# Side-chain preferences of a minibinder against a Phascolarctobacterium cold-shock protein

The starting design was a 72-residue minibinder that lay against its target, a cold-shock protein from Phascolarctobacterium, through a strand, a helix and the loop between them.

Target sequence: MVIVGKVKWFDPNRGFGFIEHGGKGKDVFVHFSAIQNITGYRALHDGQHVCYQIVRGKNGPMAINVTPLSFIRA

Starting binder sequence: PLTIRPELIFKDGKLAGVRFVNVNDPSEQLVIPRSIVKSEEELFQAARQLIDLKKKEGAIIEDEEVIPLEYQ

Co-folded model of the target and the binder:
């Protein structure tokens, strides 16, 4: 099941961050290796919207198949 | 307040995604491409979730009805 969220913060030097769960849930951990960016740059920006899926990791919920949603200027 | 309008994107007559246009700055658009989901149903579910996030942030959503309700 696909979920839409917003990046709370992501540290590109450390390669991880958290996604705000859009309700009462805990923030969701995201590691750079889960990012599916076709440009090859596997990083996120604070406040960026993403599509992802949640799995249960050893330390709580984790994001997989994280796809940044594009910002298009017309 | 931020006002956004969802719009369906069609390419070659097929649903290609949903974009969210900032009504106060139409050059600012957020796009959910059809290609990142498994079905049109999943596309609309993702669009609904984004709408809910924006409403929680205080945004006004125009023409929300262009996104079909989930069908069971």
């Amino acid at each position: 099941m696909v979920i839409v969220g917003k990046v709370k913060w992501f540290d590109p030097n450390r390669g991880f961050g958290f996604i705000e769960h859009g309700g009462k849930g805990k923030d969701v951990f995201v590691h750079f290796s889960a990012i599916q960016n076709i440009t090859g740059y596997r990083a996120l920006h604070d406040g960026q919207h993403v599509c992802y899926q949640i799995v249960r990791g050893k330390n709580g919920p984790m994001a997989i198949n994280v796809t940044p949603l594009s910002f298009i200027r017309a | 307040p931020l006002t956004i309008r969802p719009e369906l994107i069609f390419k070659d007559g097929k649903l290609a995604g949903v974009r969210f246009v900032n009504v106060n700055d139409p050059s600012e658009q957020l796009v959910i491409p059809r290609s990142i989901v498994k079905s049109e149903e999943e596309l609309f579910q993702a669009a609904r979730q984004l709408i809910d996030l924006k409403k929680k942030e205080g945004a006004i959503i125009e023409d929300e009805e262009v996104i079909p309700l989930e069908y069971q």

All structures and effects on binding described here were computational predictions, and none was tested by experiment.

The binder's third strand ran along the target's C-terminal tail, with binder Q29 and V31 forming backbone hydrogen bonds to target I72 and S70. In the following loop, I36 rested on target C51 and T67, and V37 on target V2. The first helix covered the target's N-terminal segment: its Q49, L50 and L53 gathered around target V4, and its E57 formed a salt bridge with target K6. Each mutant was made from, and compared with, the best design so far, termed the incumbent.

## 1. L30H

Engineered into the incumbent, the L30H mutation was predicted to preserve binding. The third-strand leucine had lain against target H49 and L69, whereas histidine hydrogen-bonded to H49 and touched F71. Binder E57 also gained a hydrogen bond to target H49, while binder Q29 lost its backbone bond to target I72. These changes may have offset one another, and the mutation was not kept.

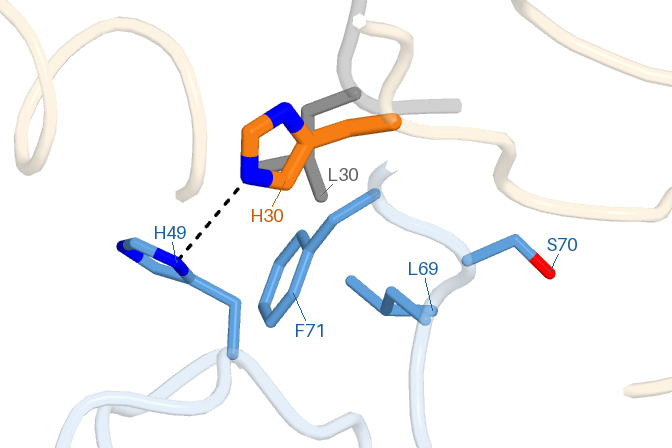
Binder mutation L30H, with the old side chain in gray, the new one in orange, and target H49, L69, S70 and F71 in blue. Here and below, any dashes link polar atoms that lie close in one sampled model; the text counts only contacts that most of the models share.

## 2. Q29M

With Q29M installed, the design was expected to be an equivalent binder. Methionine retained the backbone hydrogen bond to target I72 and added nonpolar contact with that residue, while binder L30 reached target F71. The extra packing brought no evident advantage, and glutamine stayed.

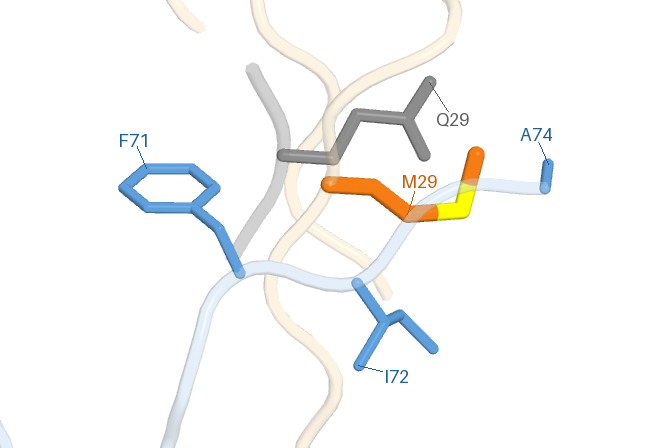
Binder mutation Q29M beside target F71, I72 and A74.

## 3. E28A

No appreciable effect on affinity was predicted for E28A. The third-strand glutamate had leaned on target F71, and the much shorter alanine made no lasting contact with the target. That interaction therefore seemed dispensable, and the incumbent was unchanged.

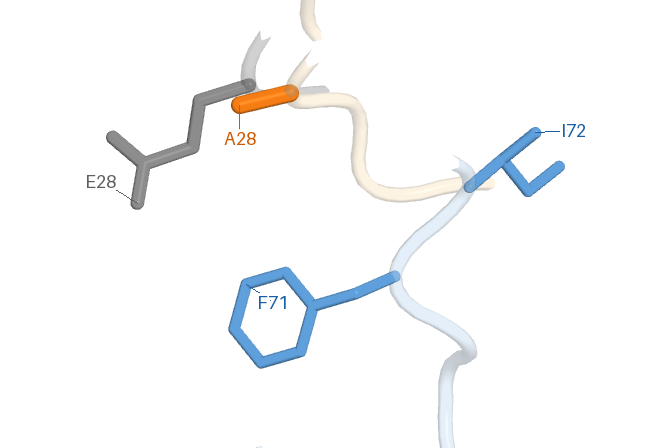
Binder mutation E28A near target F71 and I72.

## 4. Q29F and L30H

Next to the incumbent, the Q29F and L30H double mutant was modelled to bind about equally well. Phenylalanine lay against target R73, but the backbone bond to target I72 was lost. Histidine this time touched only target L69, and binder E57 again hydrogen-bonded to target H49. The strand appeared to tolerate several arrangements, and neither mutation was retained.

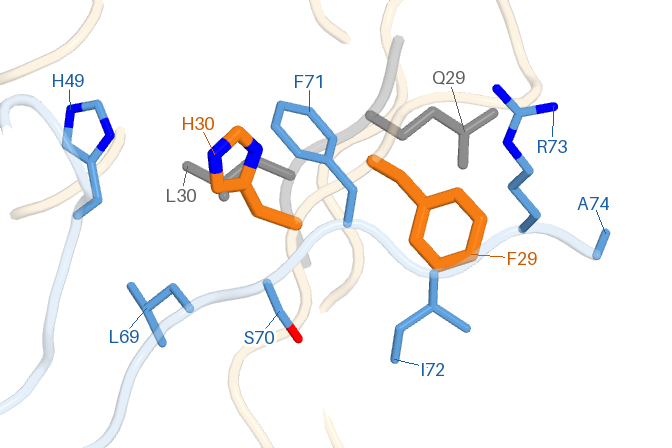
Binder mutations Q29F and L30H with target H49 and the tail from L69 to A74.

## 5. L30M and E57I

Introduced together, L30M and E57I were predicted to loosen binding. They replaced a leucine that touched target H49 and L69 and a helix glutamate that paired with target K6. The mutant could not be placed reliably on the target, so its contacts were unknown. Isoleucine cannot form a salt bridge, which offered one plausible cause, but methionine could also have contributed. Both were discarded.

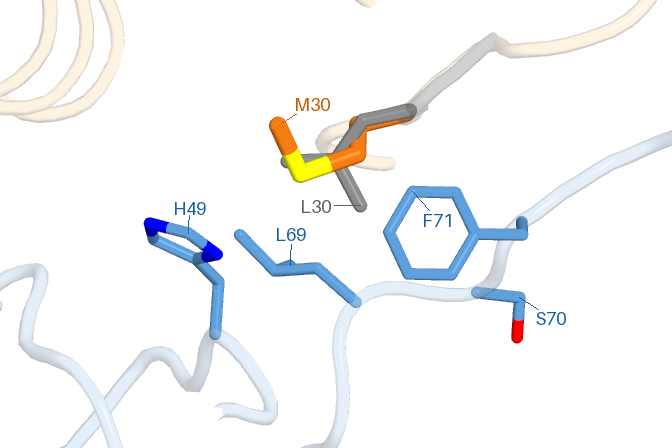
Binder mutation L30M with target H49, L69, S70 and F71.

## 6. E57D

With E57D in place, the binder was predicted to match the incumbent. Aspartate is one methylene group shorter than glutamate, yet it still formed the salt bridge to target K6. Exact length thus seemed unimportant when the charge was conserved. Glutamate remained.

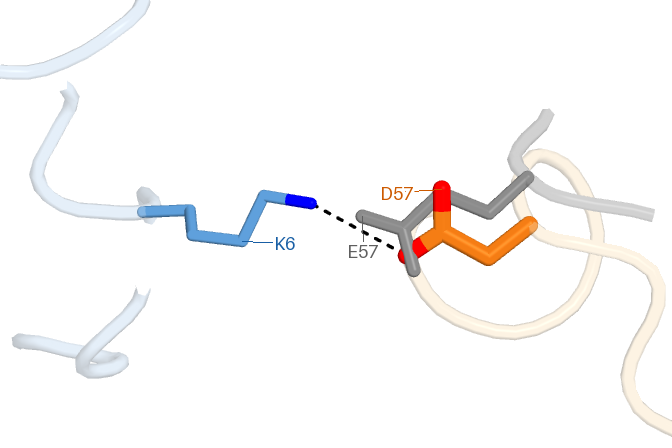
Binder mutation E57D opposite target K6.

## 7. E28F

The expected effect of E28F on affinity was negligible. The aromatic ring kept the contact with target F71 and extended to R73. Elsewhere, binder L30 met target F71, and binder K56 hydrogen-bonded to the backbone of target G22. Taken with the alanine mutant, this suggested that position 28 was largely indifferent to side-chain size. The starting design remained the incumbent.

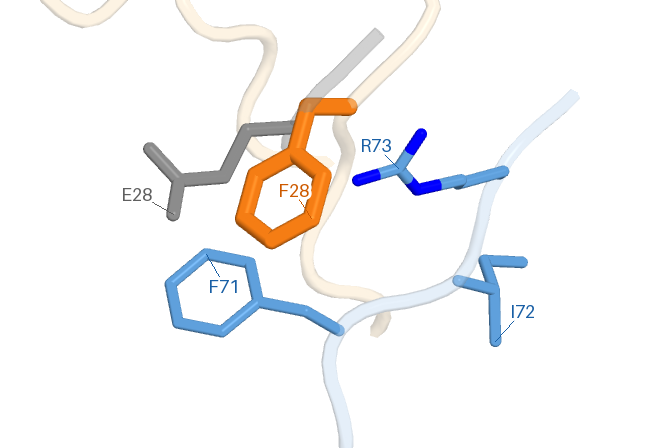
Binder mutation E28F beside target F71, I72 and R73.

## 8. I4L and S27E

Compared with the incumbent, the I4L and S27E double mutant was predicted to bind far better. In the binder's first strand, I4 had made no stable contact, whereas leucine settled against target F71. The loop serine had only grazed the target's tail, whereas glutamate formed a salt bridge with R73 and a backbone hydrogen bond with A74.

Other binder residues joined in: L2 met target F71, D25 paired with target R73, and Q29 touched target A74. Binder L30 and V31 gave up their packing against target H49 and I72, respectively. The gain plausibly came from a fuller hold on the tail, with nonpolar groups around its phenylalanine and acids around its arginine, although this comparison could not apportion the credit. Both mutations were carried forward.

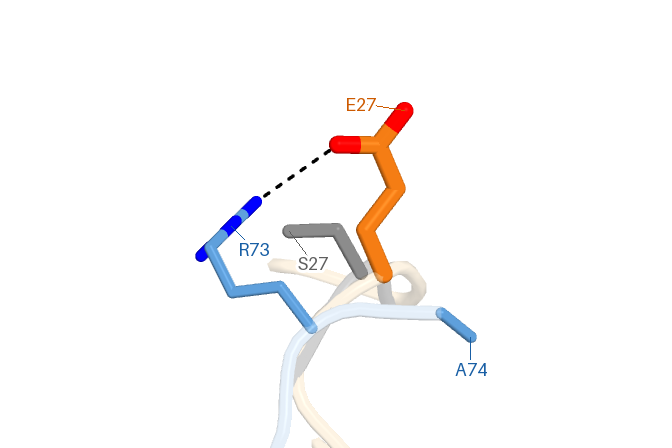
Binder mutation S27E with target R73 and A74, the old binder superimposed on the new pose.

## 9. E65G

Built into the new incumbent, E65G was predicted to tighten binding. Neither glutamate nor glycine at this loop position made a persistent contact with the target, so the contacts did not explain the result. Glycine removes a charge and permits more backbone conformations, either of which might have acted indirectly. The mutant became the incumbent.

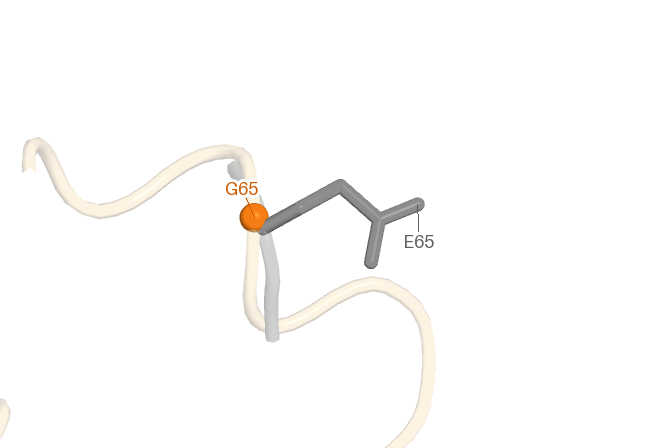
Binder mutation E65G, with no target residue near enough to be drawn.

## 10. L30Q and A46V

With L30Q and A46V installed, the design was expected to be an inferior binder. Leucine had rested on target L69, S70 and F71; glutamine kept the F71 contact and hydrogen-bonded to target H49 and the L69 backbone. In the helix, valine pressed on target V2, V4 and C51, which alanine had only brushed.

Although some packing was added along the tail, binder L4, V37 and L53 lost contact with target F71, V2 and V4, respectively. The cost may have come from burying a polar amide, crowding the helix, or both. The pair was rejected.

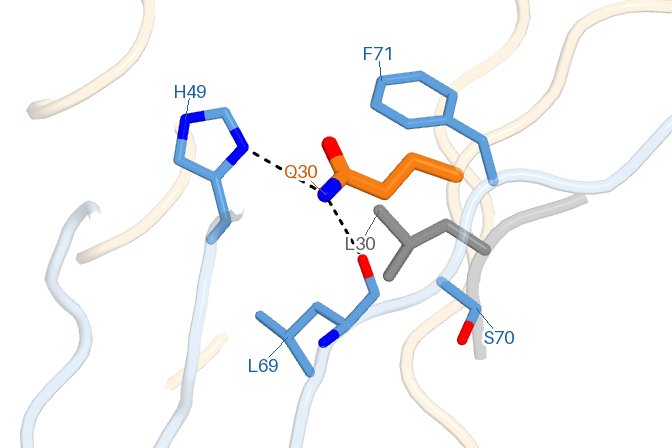
Binder mutation L30Q among target H49, L69, S70 and F71.

## 11. K54F

The computed effect of K54F on affinity was beneficial. Lysine at this helix position had touched only target H49, while phenylalanine contacted both H49 and F71. An uncharged ring probably suited these two aromatic partners better than a flexible cation, and it spanned the gap between a target strand and the tail. The mutation joined the incumbent.

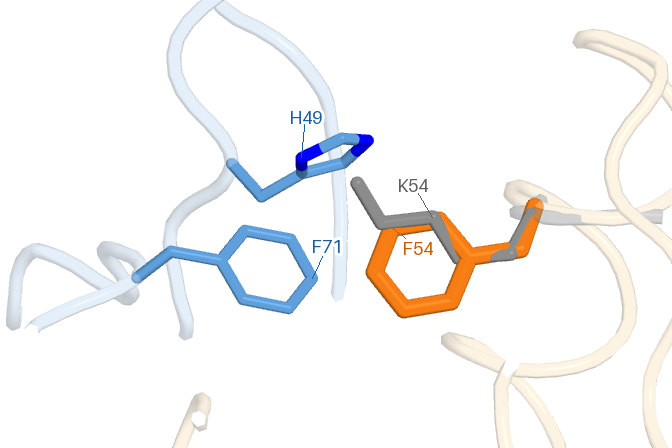
Binder mutation K54F with target H49 and F71.

## 12. A46M

Next to the incumbent, the A46M mutant was predicted to bind far worse. Alanine had scarcely reached target V2 and V4, whereas methionine contacted both, along with C51 and L69. At the same time, binder I36 lost target C51 and T67, and binder V37 lost target V2. The long side chain apparently displaced the binder's own loop from this patch. The earlier valine-containing mutant had also lost the V37 contact, consistent with limited room at position 46. Alanine was retained.

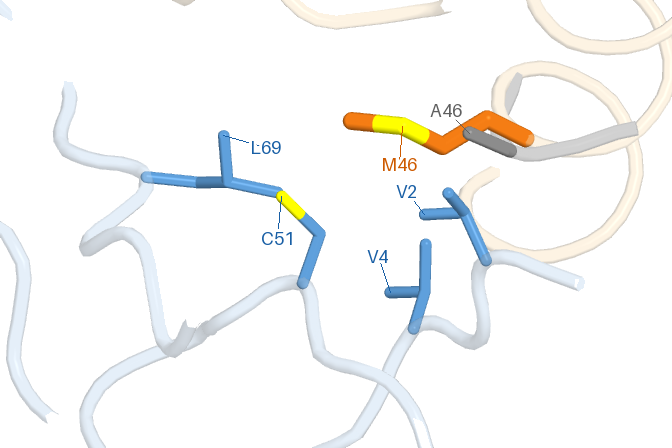
Binder mutation A46M facing target V2, V4, C51 and L69.

## 13. I36Y

Engineered into the incumbent, I36Y weakened the modelled binding. The loop isoleucine had covered target C51 and T67; tyrosine kept T67 but exchanged C51 for L69. New packing between binder E57 and target K6 did not compensate. A compact aliphatic group seemed to fit the surface at the cysteine better than a long phenolic ring, and isoleucine stayed.

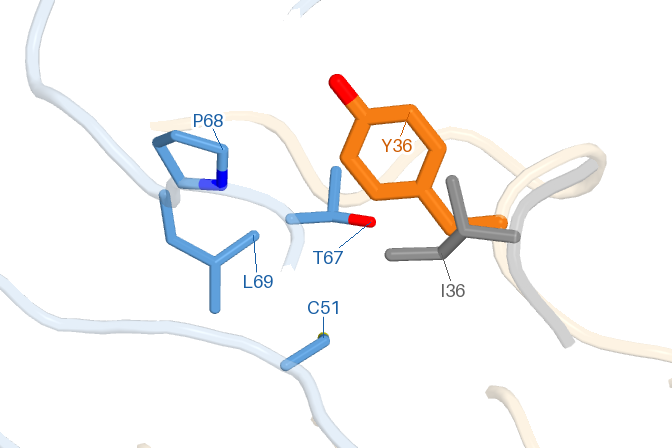
Binder mutation I36Y near target C51, T67, P68 and L69.

## 14. L50M

Carrying L50M, the design was predicted to be a comparable binder. Methionine preserved this helix position's contacts with target V4 and H49 and added L69, while binder L53 lost touch with target V4. One nonpolar side chain apparently served as well as another of similar size, and the incumbent stood.

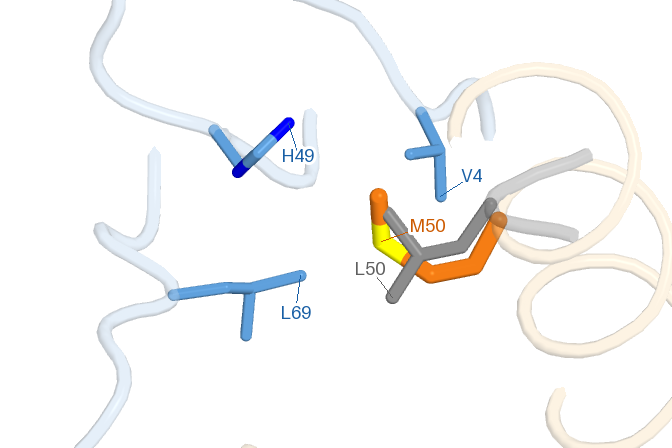
Binder mutation L50M with target V4, H49 and L69.

## 15. Q29V

For Q29V, essentially no change in affinity was expected. Valine, which is well suited to strands, maintained the backbone hydrogen bond to target I72 but lost glutamine's contact with target A74. As in the earlier mutants at this position, side-chain identity appeared to matter little. The mutation was not adopted.

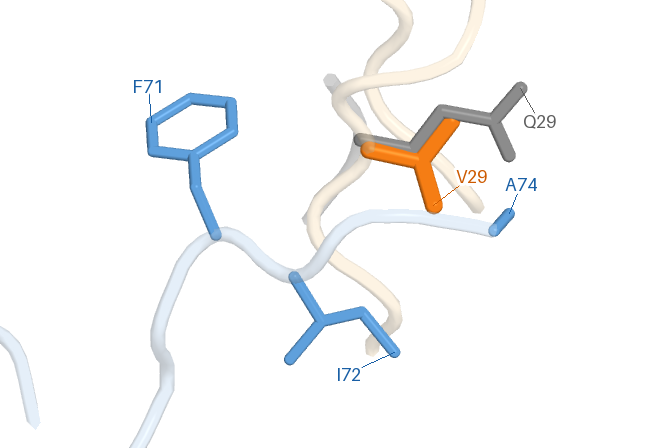
Binder mutation Q29V alongside target F71, I72 and A74.

## 16. E27S

Relative to the incumbent, the E27S mutant was computed to bind about equally well. The restored serine replaced the salt bridge to target R73 with a hydrogen bond and kept the backbone bond to target A74. Glutamate therefore seemed unnecessary in this background. This pointed toward I4L as the larger contributor to the earlier joint gain, although I4L was never examined alone. The incumbent kept E27.

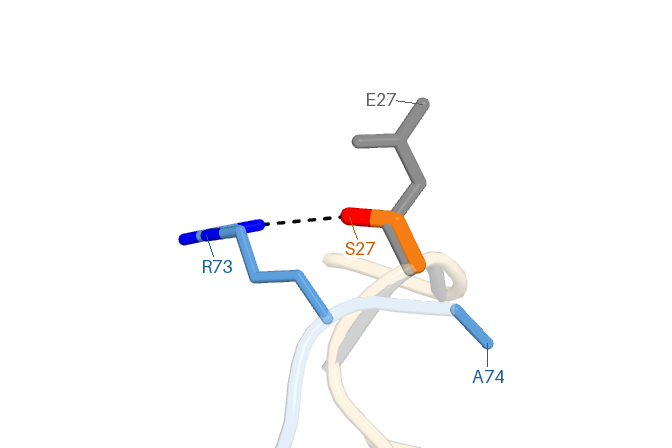
Binder mutation E27S beside target R73 and A74.

## The resulting design and the target's preferences

The best design overall was mutant 11, which combined I4L, S27E, K54F and E65G. It was predicted to bind far better than the starting design, and its interface was modelled with confidence.

Final binder sequence: PLTLRPELIFKDGKLAGVRFVNVNDPEEQLVIPRSIVKSEEELFQAARQLIDLFKKEGAIIEDEGVIPLEYQ

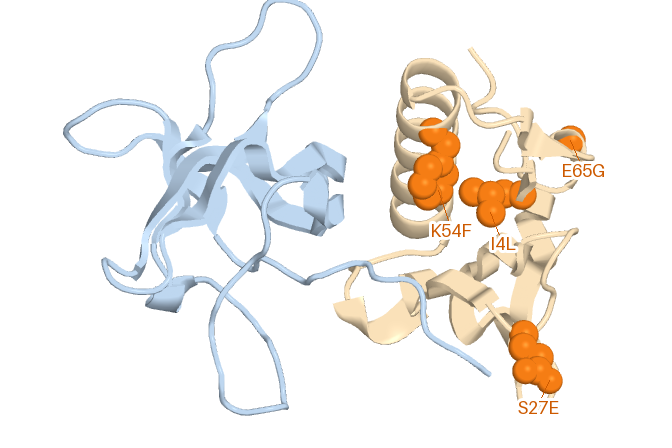
The whole final complex, with the target in pale blue, the binder in pale orange, and side chains that differ from the start as orange spheres.

The predictions favored a binder that held both the target's N-terminal segment and its C-terminal tail. At the tail, this meant nonpolar side chains around target F71, supplied by binder L4, L30 and F54, the last also reaching target H49. Target R73 was met by binder D25 and E27, although serine sufficed at position 27. On the helix, binder Q49 hydrogen-bonded to the backbone of target V2 and V4, medium-sized nonpolar residues at positions 50 and 53 covered target V4, and either acid at position 57 could pair with target K6. Away from the interface, glycine was favored at binder position 65 for reasons that remained unclear.

The predictions also favored a small residue at binder position 46 and a compact aliphatic one at position 36, leaving the loop seated on target V2, C51 and T67. Added bulk at either site was best avoided, even when it created new contacts. Removing the acid at binder position 57, or placing glutamine or methionine at position 30, warranted caution, though each was disfavored only as part of a pair. Binder positions 28 and 29 accepted varied side chains without predicted gain or loss.